Designing a minibinder against a Rhodococcus DUF3168 protein

The target was a DUF3168 domain-containing protein from Rhodococcus, possibly a single domain of it.

Target sequence: MTTSTPYVPGAIRQFLRSIDEYTTLCPADGIVTGDLPPGDITAPFATITAPSNYGVDPMLRRPLIQIDVWVPRWEILGGDVEPEELAWNIGDLGARLIHKARQQKFRNCTWNAEWIDGPITEVDRQRGVDLPLFRSITRFDVKVVVR

Starting binder sequence: SSLDRIADYWIPRVPRAIERHPEHAARIRRGRRPFFENLLRQLREAGRHESARRYERRLRELGVL

Predicted structure:
């Protein structure tokens, strides 16, 4: 039986969910590897995806990981900063935390990551022009050693 | 507890948001209600009933609940 490729978005989810500074802003149940839930989100929400996963050695993988932070409009969010700025701040915080992490364990693997892109902010109006979600995007080059 | 830390962070920020948008105080209170209702539910499910009562009282004083 071949060793399966580790689920790297799950490793990043586990890491961020373990950090109080991050989960105070973005509660742990809103840090997911899937999509946004239907309807309004009530607090900052983070979605983690792997748009690519490359490498020729099955025991040394280099997935690209993307984190989107989604922040609801001002009347839902509350808080002492505007939603777009908070989306930027949470993206920046997550990137700094991930960049500083070293030799993190997840199942049968160890990972390190480099922050390579973002935060990039945008406004998502797919739910309606008056129902914006404020998004930030960060990307990481993750080196995964499988054993 | 992480739930208490979340409550301690976000509850004081309701009046701060209202200070930034005073003409919209009612909309802010209404908009934050689902978040705090869920947080209180989680506290009760975790058995943290004294914390839940304390935060609920504060939220009622703020007009969120």

All structures and binding outcomes here were computed, and none was measured.

The first step was I6L, and for this variant we would expect binding on par with the starting design's. Ile6, in the binder's first helix, had only grazed the target's Thr23, Thr24 and Pro27. Leucine, which carries the same atoms branched farther from the backbone, settled against Thr24 and Pro27. The closer fit brought no clear benefit, and the swap was not kept.

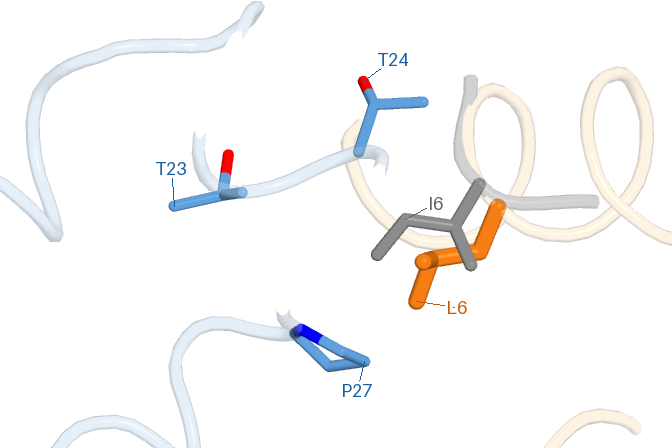
I6L beside the target's Thr23, Thr24 and Pro27, with the old side chain gray, the new one orange and target residues blue. Only one of the repeated predictions is pictured each time, with dashes for its possible hydrogen bonds; some don't hold up in repeat predictions, and the text doesn't count them.

Next came R27Y, for which the model output was severely impaired binding. Arg27, in the binder's second helix, had rested against the target's Trp74 and formed a salt bridge with Glu75. With tyrosine there, the binder could not be placed reliably. Arginine can lie along an aromatic ring while pairing with a nearby acid, so losing its charge was a plausible cause. Arg27 stayed.

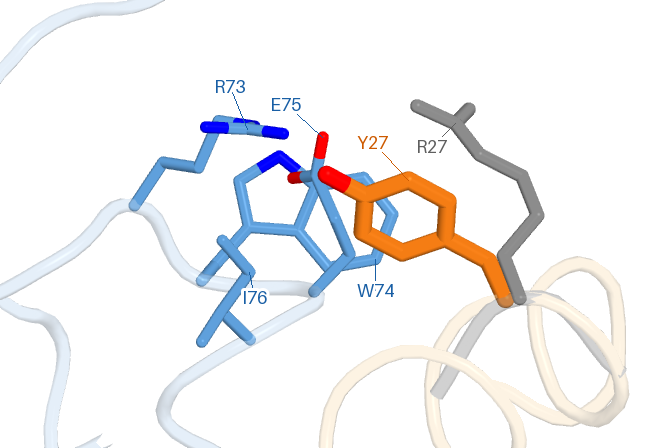
R27Y laid onto the earlier design's pose, with the target's Arg73, Trp74, Glu75 and Ile76.

The third step combined R16E, R32A and F35H, which our model estimated greatly diminished binding. The binder's Arg16 had paired with the target's Asp80, Arg32 had hydrogen-bonded to the backbone of Thr42, Ile76 and Leu77, and Phe35 had covered Thr42 and Ala43. The variant had no dependable bound structure. An acid facing Asp80, a shortened side chain and a more polar ring could each have contributed, and all were discarded.

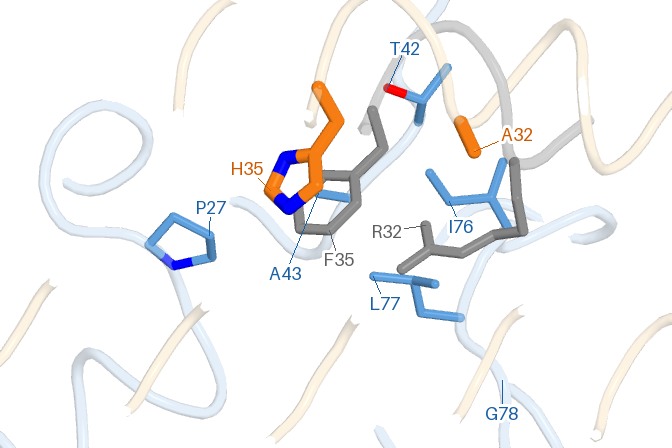
R32A and F35H with the target's Pro27, Thr42, Ala43, Ile76, Leu77 and Gly78.

With R32Q in place, the binder was predicted to bind more tightly than the starting design. Glutamine gave up arginine's backbone hydrogen bonds, made one to the backbone of the target's Trp74, and lay against Ile76 and Leu77. The binder's Phe35 and Phe36 now also reached Leu77, although Arg16 drew back from Asp80 while keeping its salt bridge. The shorter polar side chain may have let the second helix close around that leucine. This became the best design so far.

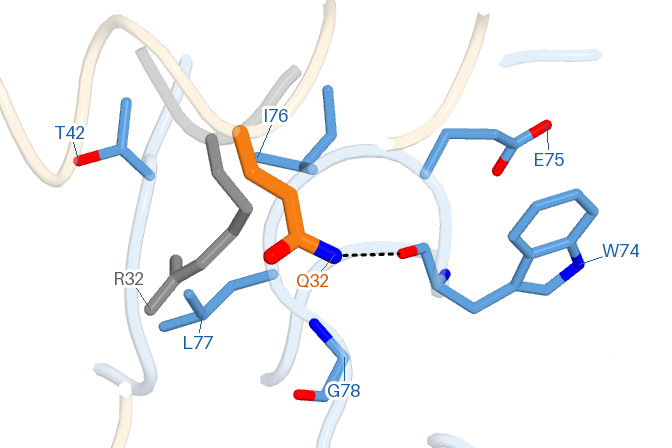
R32Q with the target's Thr42 and the stretch from Trp74 to Gly78.

When Y9P, R16S and F35L were present together, the binder's predicted hold loosened sharply. Its Tyr9 had covered the target's Thr24 and Leu25, Arg16 had paired with Asp80, and Phe35 had touched Thr42, Ala43 and Leu77. The model found no convincing arrangement for the variant. Proline disrupts helices, serine cannot make a salt bridge, and leucine offers less surface than phenylalanine, but these effects could not be separated. None of the swaps was kept.

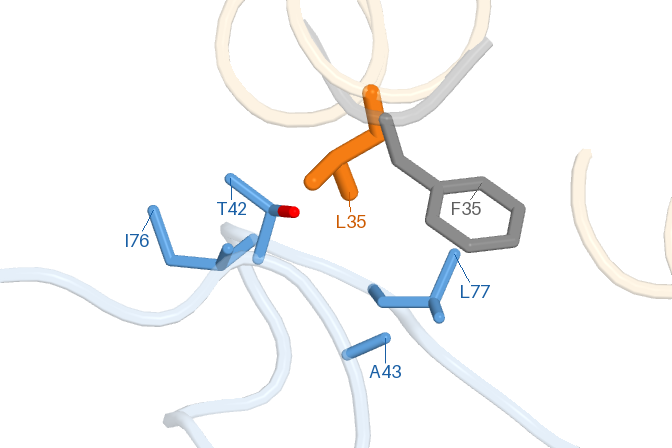
F35L laid onto the earlier design's pose, with the target's Thr42, Ala43, Ile76 and Leu77.

As far as predicted binding went, Q32Y was highly detrimental. The binder's Gln32 had fitted beside the target's Ile76 and Leu77 while hydrogen-bonding to the Trp74 backbone, and with tyrosine the binder's position became uncertain. Arginine and glutamine are both flexible and can donate hydrogen bonds to a loop's backbone. A rigid ring was probably harder to accommodate, and Gln32 stayed.

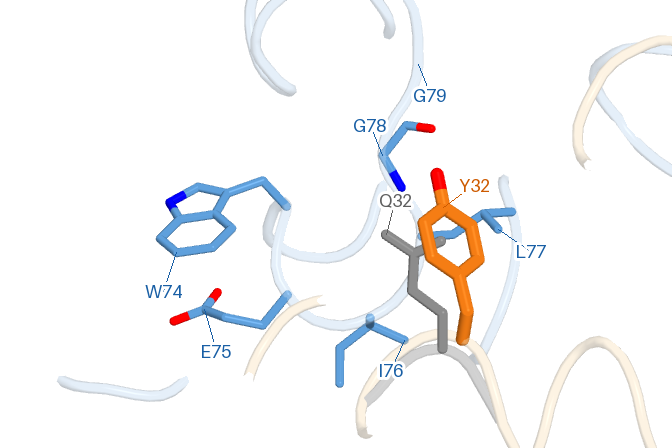
Q32Y laid onto the earlier design's pose, with the target's loop from Trp74 to Gly79.

For the S2I variant, we would expect much weaker binding than for the best design so far. The binder's Ser2 had made no steady contact, whereas isoleucine touched the target's Asp20 and Thr23. Elsewhere, the binder's Trp10 lost Leu25, His21 lost its hydrogen bond to Glu82, and Gln32 traded its bond with Trp74 for bonds with the Ile76 and Leu77 backbone. The local gain thus came with distant rearrangements, which may have outweighed it. The swap was set aside.

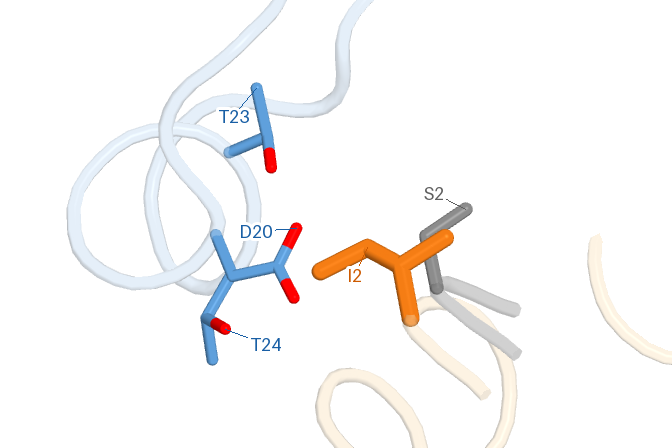
S2I with the target's Asp20, Thr23 and Thr24.

The model output for H24N was essentially unaltered binding. His24, in the loop between the binder's helices, had leaned on the target's Trp74, and asparagine did the same, while the binder's Arg20 lost a contact with Asp80. A small amide apparently served this edge of the tryptophan about as well as a ring. The design kept His24.

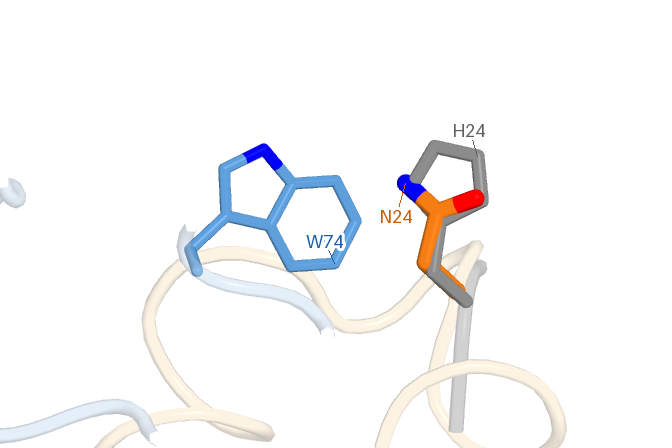
H24N beside the target's Trp74.

Our model estimated that R13F greatly diminished binding. Arg13, in the binder's first helix, had lain over the target's Gly79 and Asp80 and formed a salt bridge with the latter. The phenylalanine variant could not be positioned with any certainty. This stretch of loop offers exposed backbone and an acid, which likely made it a poor partner for a ring that cannot form ordinary hydrogen bonds. The swap was dropped.

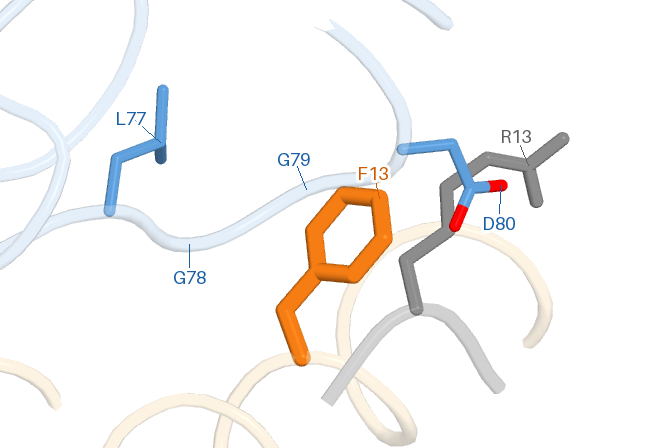
R13F with the target's Leu77, Gly78, Gly79 and Asp80.

Once P34N was introduced, the binder was predicted to bind far more loosely, with no trustworthy placement on the target. Pro34, in its second helix, had only brushed the target's Thr42, so the contacts did not explain the result. Proline restricts the backbone and may have shaped the helix that presents the binder's Phe35 and Phe36. It was retained.

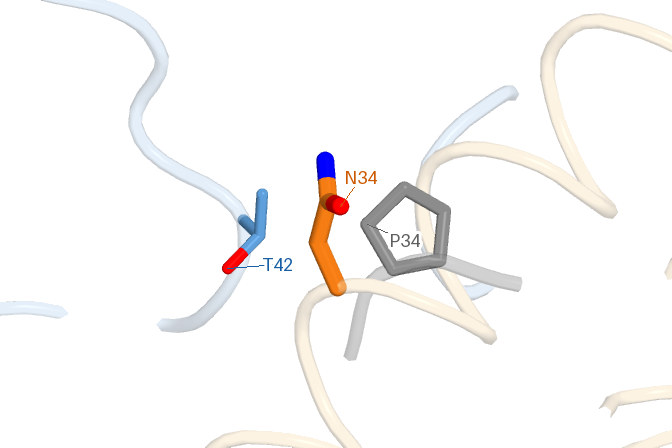
P34N beside the target's Thr42.

With H21L present, the computed hold on the target loosened greatly. The binder's loop residue His21 had both touched the target's Trp74 and hydrogen-bonded to Glu82. Leucine could in principle supply the nonpolar contact but had nothing to offer the acid, and no reliable complex emerged. The position seemed to need a polar partner for Glu82, and leucine was rejected.

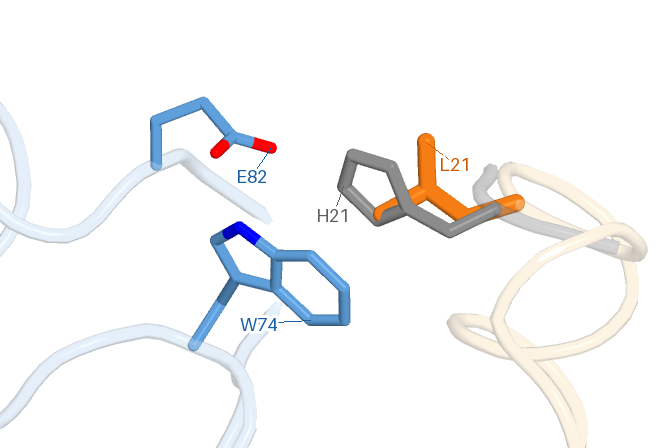
H21L laid onto the earlier design's pose, with the target's Trp74 and Glu82.

For predicted binding, the combination of R5Y, R13M and I28L was strongly detrimental. The binder's Arg5 and Arg13 had formed salt bridges with the target's Asp20 and Asp80, respectively, and Ile28 had sat against Trp74. The model could not settle on a bound arrangement. Removing both charges was a reasonable suspect, though the reshaped side chain at position 28 could also have mattered. Nothing was carried forward.

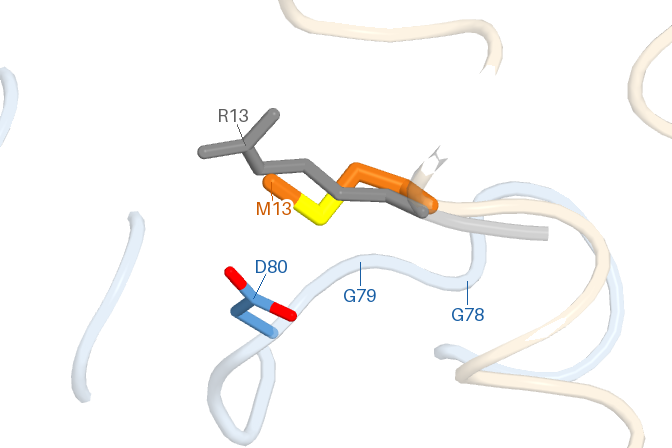
R13M with the target's Gly78, Gly79 and Asp80.

For the variant carrying I6Q, R13Q and H21R, we would expect stronger binding than for the best design so far. The binder's Gln6 added a hydrogen bond to the backbone of the target's Thr23 and touched Thr24 as well as Pro27. Gln13 stayed over Gly79 and replaced the salt bridge to Asp80 with a hydrogen bond to that residue's backbone. Arg21 kept the Trp74 contact and turned histidine's hydrogen bond with Glu82 into a salt bridge.

Nearby, the binder's Ser2 gained a hydrogen bond to the target's Thr23 and Arg16 settled against Gly79 and Asp80, while Trp10 lost Leu25, and Arg20 and Gln32 lost hydrogen bonds to the target's backbone. No single swap could be credited, but a positive charge at position 13 was evidently dispensable in this setting. All three swaps entered the best design so far.

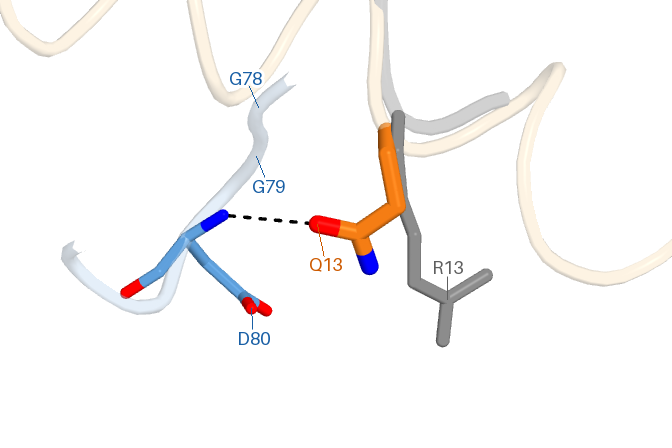
R13Q with the target's Gly78, Gly79 and Asp80.

The model output for R21F was severely impaired binding. The binder's Arg21 had lain against the target's Trp74 while pairing with Glu82, and the phenylalanine variant had no credible placement. Histidine and arginine could both engage the acid, whereas leucine and phenylalanine could not. That pattern suggested that a nonpolar contact with the tryptophan was not enough, so Arg21 stayed.

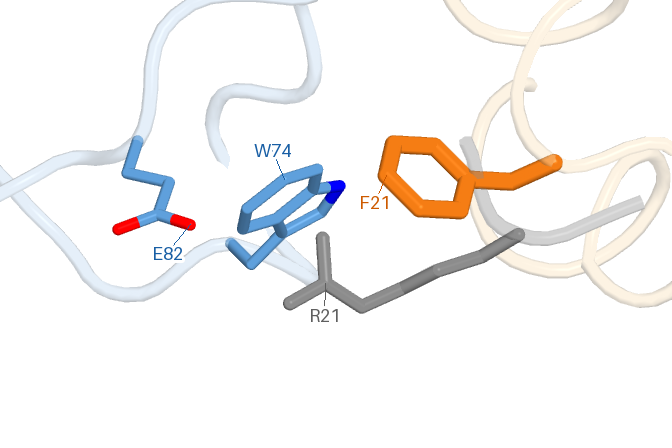
R21F with the target's Trp74 and Glu82.

S2I was then tried on the updated design, and our model estimated that it boosted binding. Isoleucine gave up serine's hydrogen bond to the target's Thr23 and again rested on Asp20 and Thr23. This time the binder's Trp10 regained Leu25, and Gln32 gained contact with Ile76 and a backbone-to-backbone hydrogen bond with Glu75, although Gln6 left Pro27. The same local contact had earlier accompanied a large predicted loss, so its value seemed to depend on how the rest of the binder sat. This variant became the best design so far.

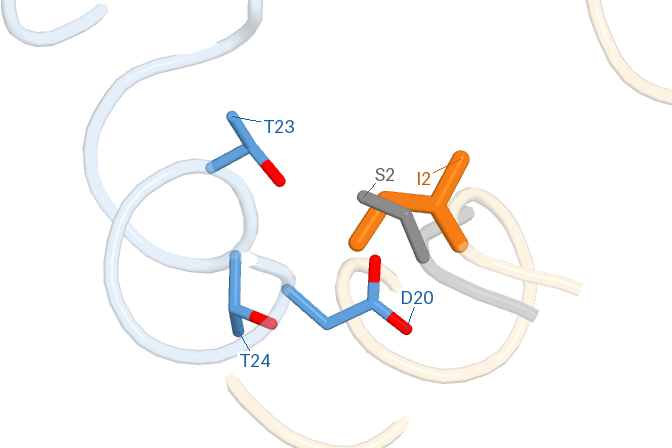
S2I with the target's Asp20, Thr23 and Thr24.

With I2Y in place, the binder was predicted to bind more loosely. Tyrosine kept contact with the target's Thr23 but left Asp20 and reached toward Ala28. The binder's Gln6 recovered Pro27, while Trp10 lost Leu25. The larger ring may have fitted this end of the first helix less well, and Ile2 stayed.

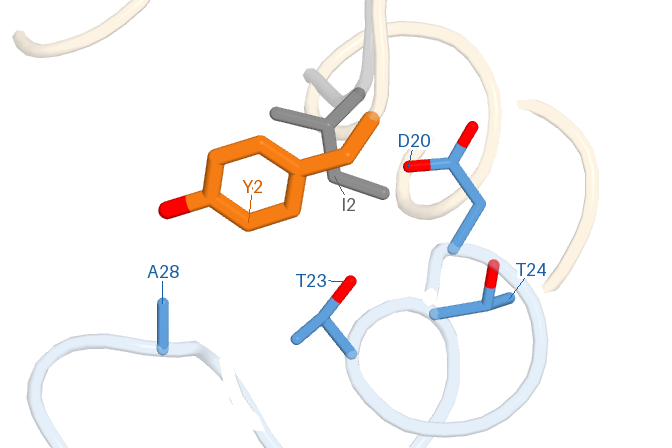
I2Y with the target's Asp20, Thr23, Thr24 and Ala28.

When G31Y was present, the modelled hold loosened markedly. Gly31, in the binder's second helix, had just skimmed the target's Glu75 and Ile76. Tyrosine pressed against Ile76, but the binder's Arg27 ended up near the target's Arg73, a like charge. The binder's Trp10, Arg16 and Arg20 also lost contacts with Gly78, Gly79 and Asp80, respectively, although Ala17 gained Gly78. The added bulk probably shifted the binder along the loop, and glycine was kept.

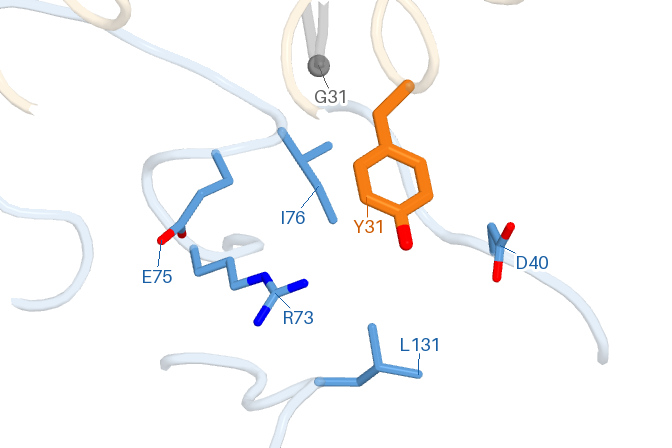
G31Y with the target's Asp40, Arg73, Glu75, Ile76 and Leu131.

As far as predicted binding went, I2N was about neutral. Where isoleucine had simply rested on the target's Asp20 and Thr23, asparagine hydrogen-bonded to both. The binder's Gln6 traded its bond with the Thr23 backbone for contact with Pro27, and Trp10 lost Leu25. Gains and losses apparently balanced, suggesting that a modest side chain could serve here whether polar or nonpolar. Ile2 was retained.

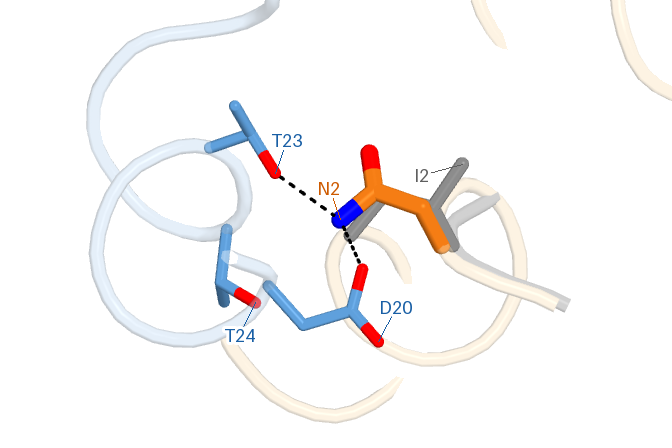
I2N with the target's Asp20, Thr23 and Thr24.

For the Q32F variant, we would expect far weaker binding than for the best design so far. The binder's Gln32 had touched the target's Ile76 and Leu77, with its backbone bonded to that of Glu75. Phenylalanine lay against Leu77 and Gly78 instead and lost that bond, while the binder's Trp10 lost Gly78 and Arg16 lost Gly79. As with tyrosine, a bulky ring seemed to disturb the fit against this loop, and the swap was dropped.

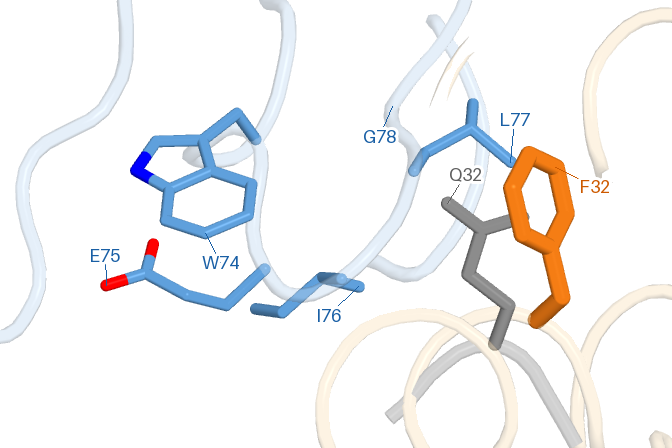
Q32F with the target's loop from Trp74 to Gly78.

The best design overall carried S2I, I6Q, R13Q, H21R and R32Q. It was predicted to bind far better than the starting design, and its interface was modelled with confidence.

Final binder sequence: SILDRQADYWIPQVPRAIERRPEHAARIRRGQRPFFENLLRQLREAGRHESARRYERRLRELGVL

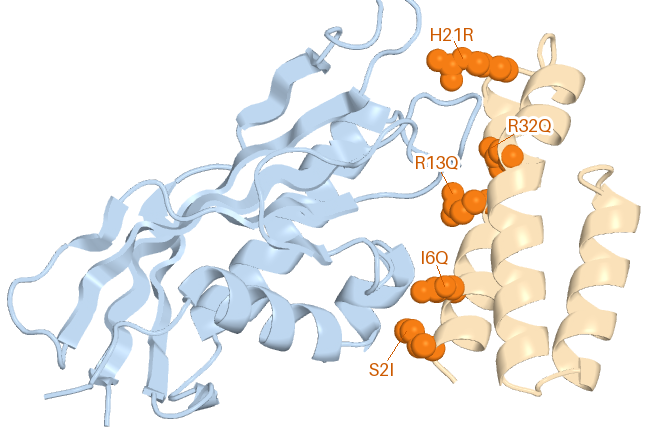
The final complex, with the target pale blue, the binder pale orange and the side chains that differ from the start as orange spheres.

The predictions favored a binder that gripped the target's loop from Trp74 to Glu82 while also covering the helical patch from Asp20 to Leu25. Around the target's Trp74, they favored side chains that could touch the ring and engage a neighboring acid: Arg27 for Glu75, and arginine or histidine at position 21 for Glu82. The binder's Arg5, Arg16 and Arg20 met the target's Asp20, Asp80 and Glu82, while its aromatic Tyr9, Trp10, Phe35 and Phe36 covered Leu25 and Leu77, though none of these binder residues was swapped on its own.

Against the target's exposed backbone, the predictions favored flexible polar side chains, most clearly glutamine at binder position 32 and, as part of a combined swap, at 6 and 13. Position 2 suited isoleucine or asparagine once that combined swap was present, and position 24 accepted histidine or asparagine. The changes to avoid, according to the predictions, were tyrosine or phenylalanine as tried at positions 2, 13, 27, 31 and 32, nonpolar side chains at 21, and asparagine in place of Pro34.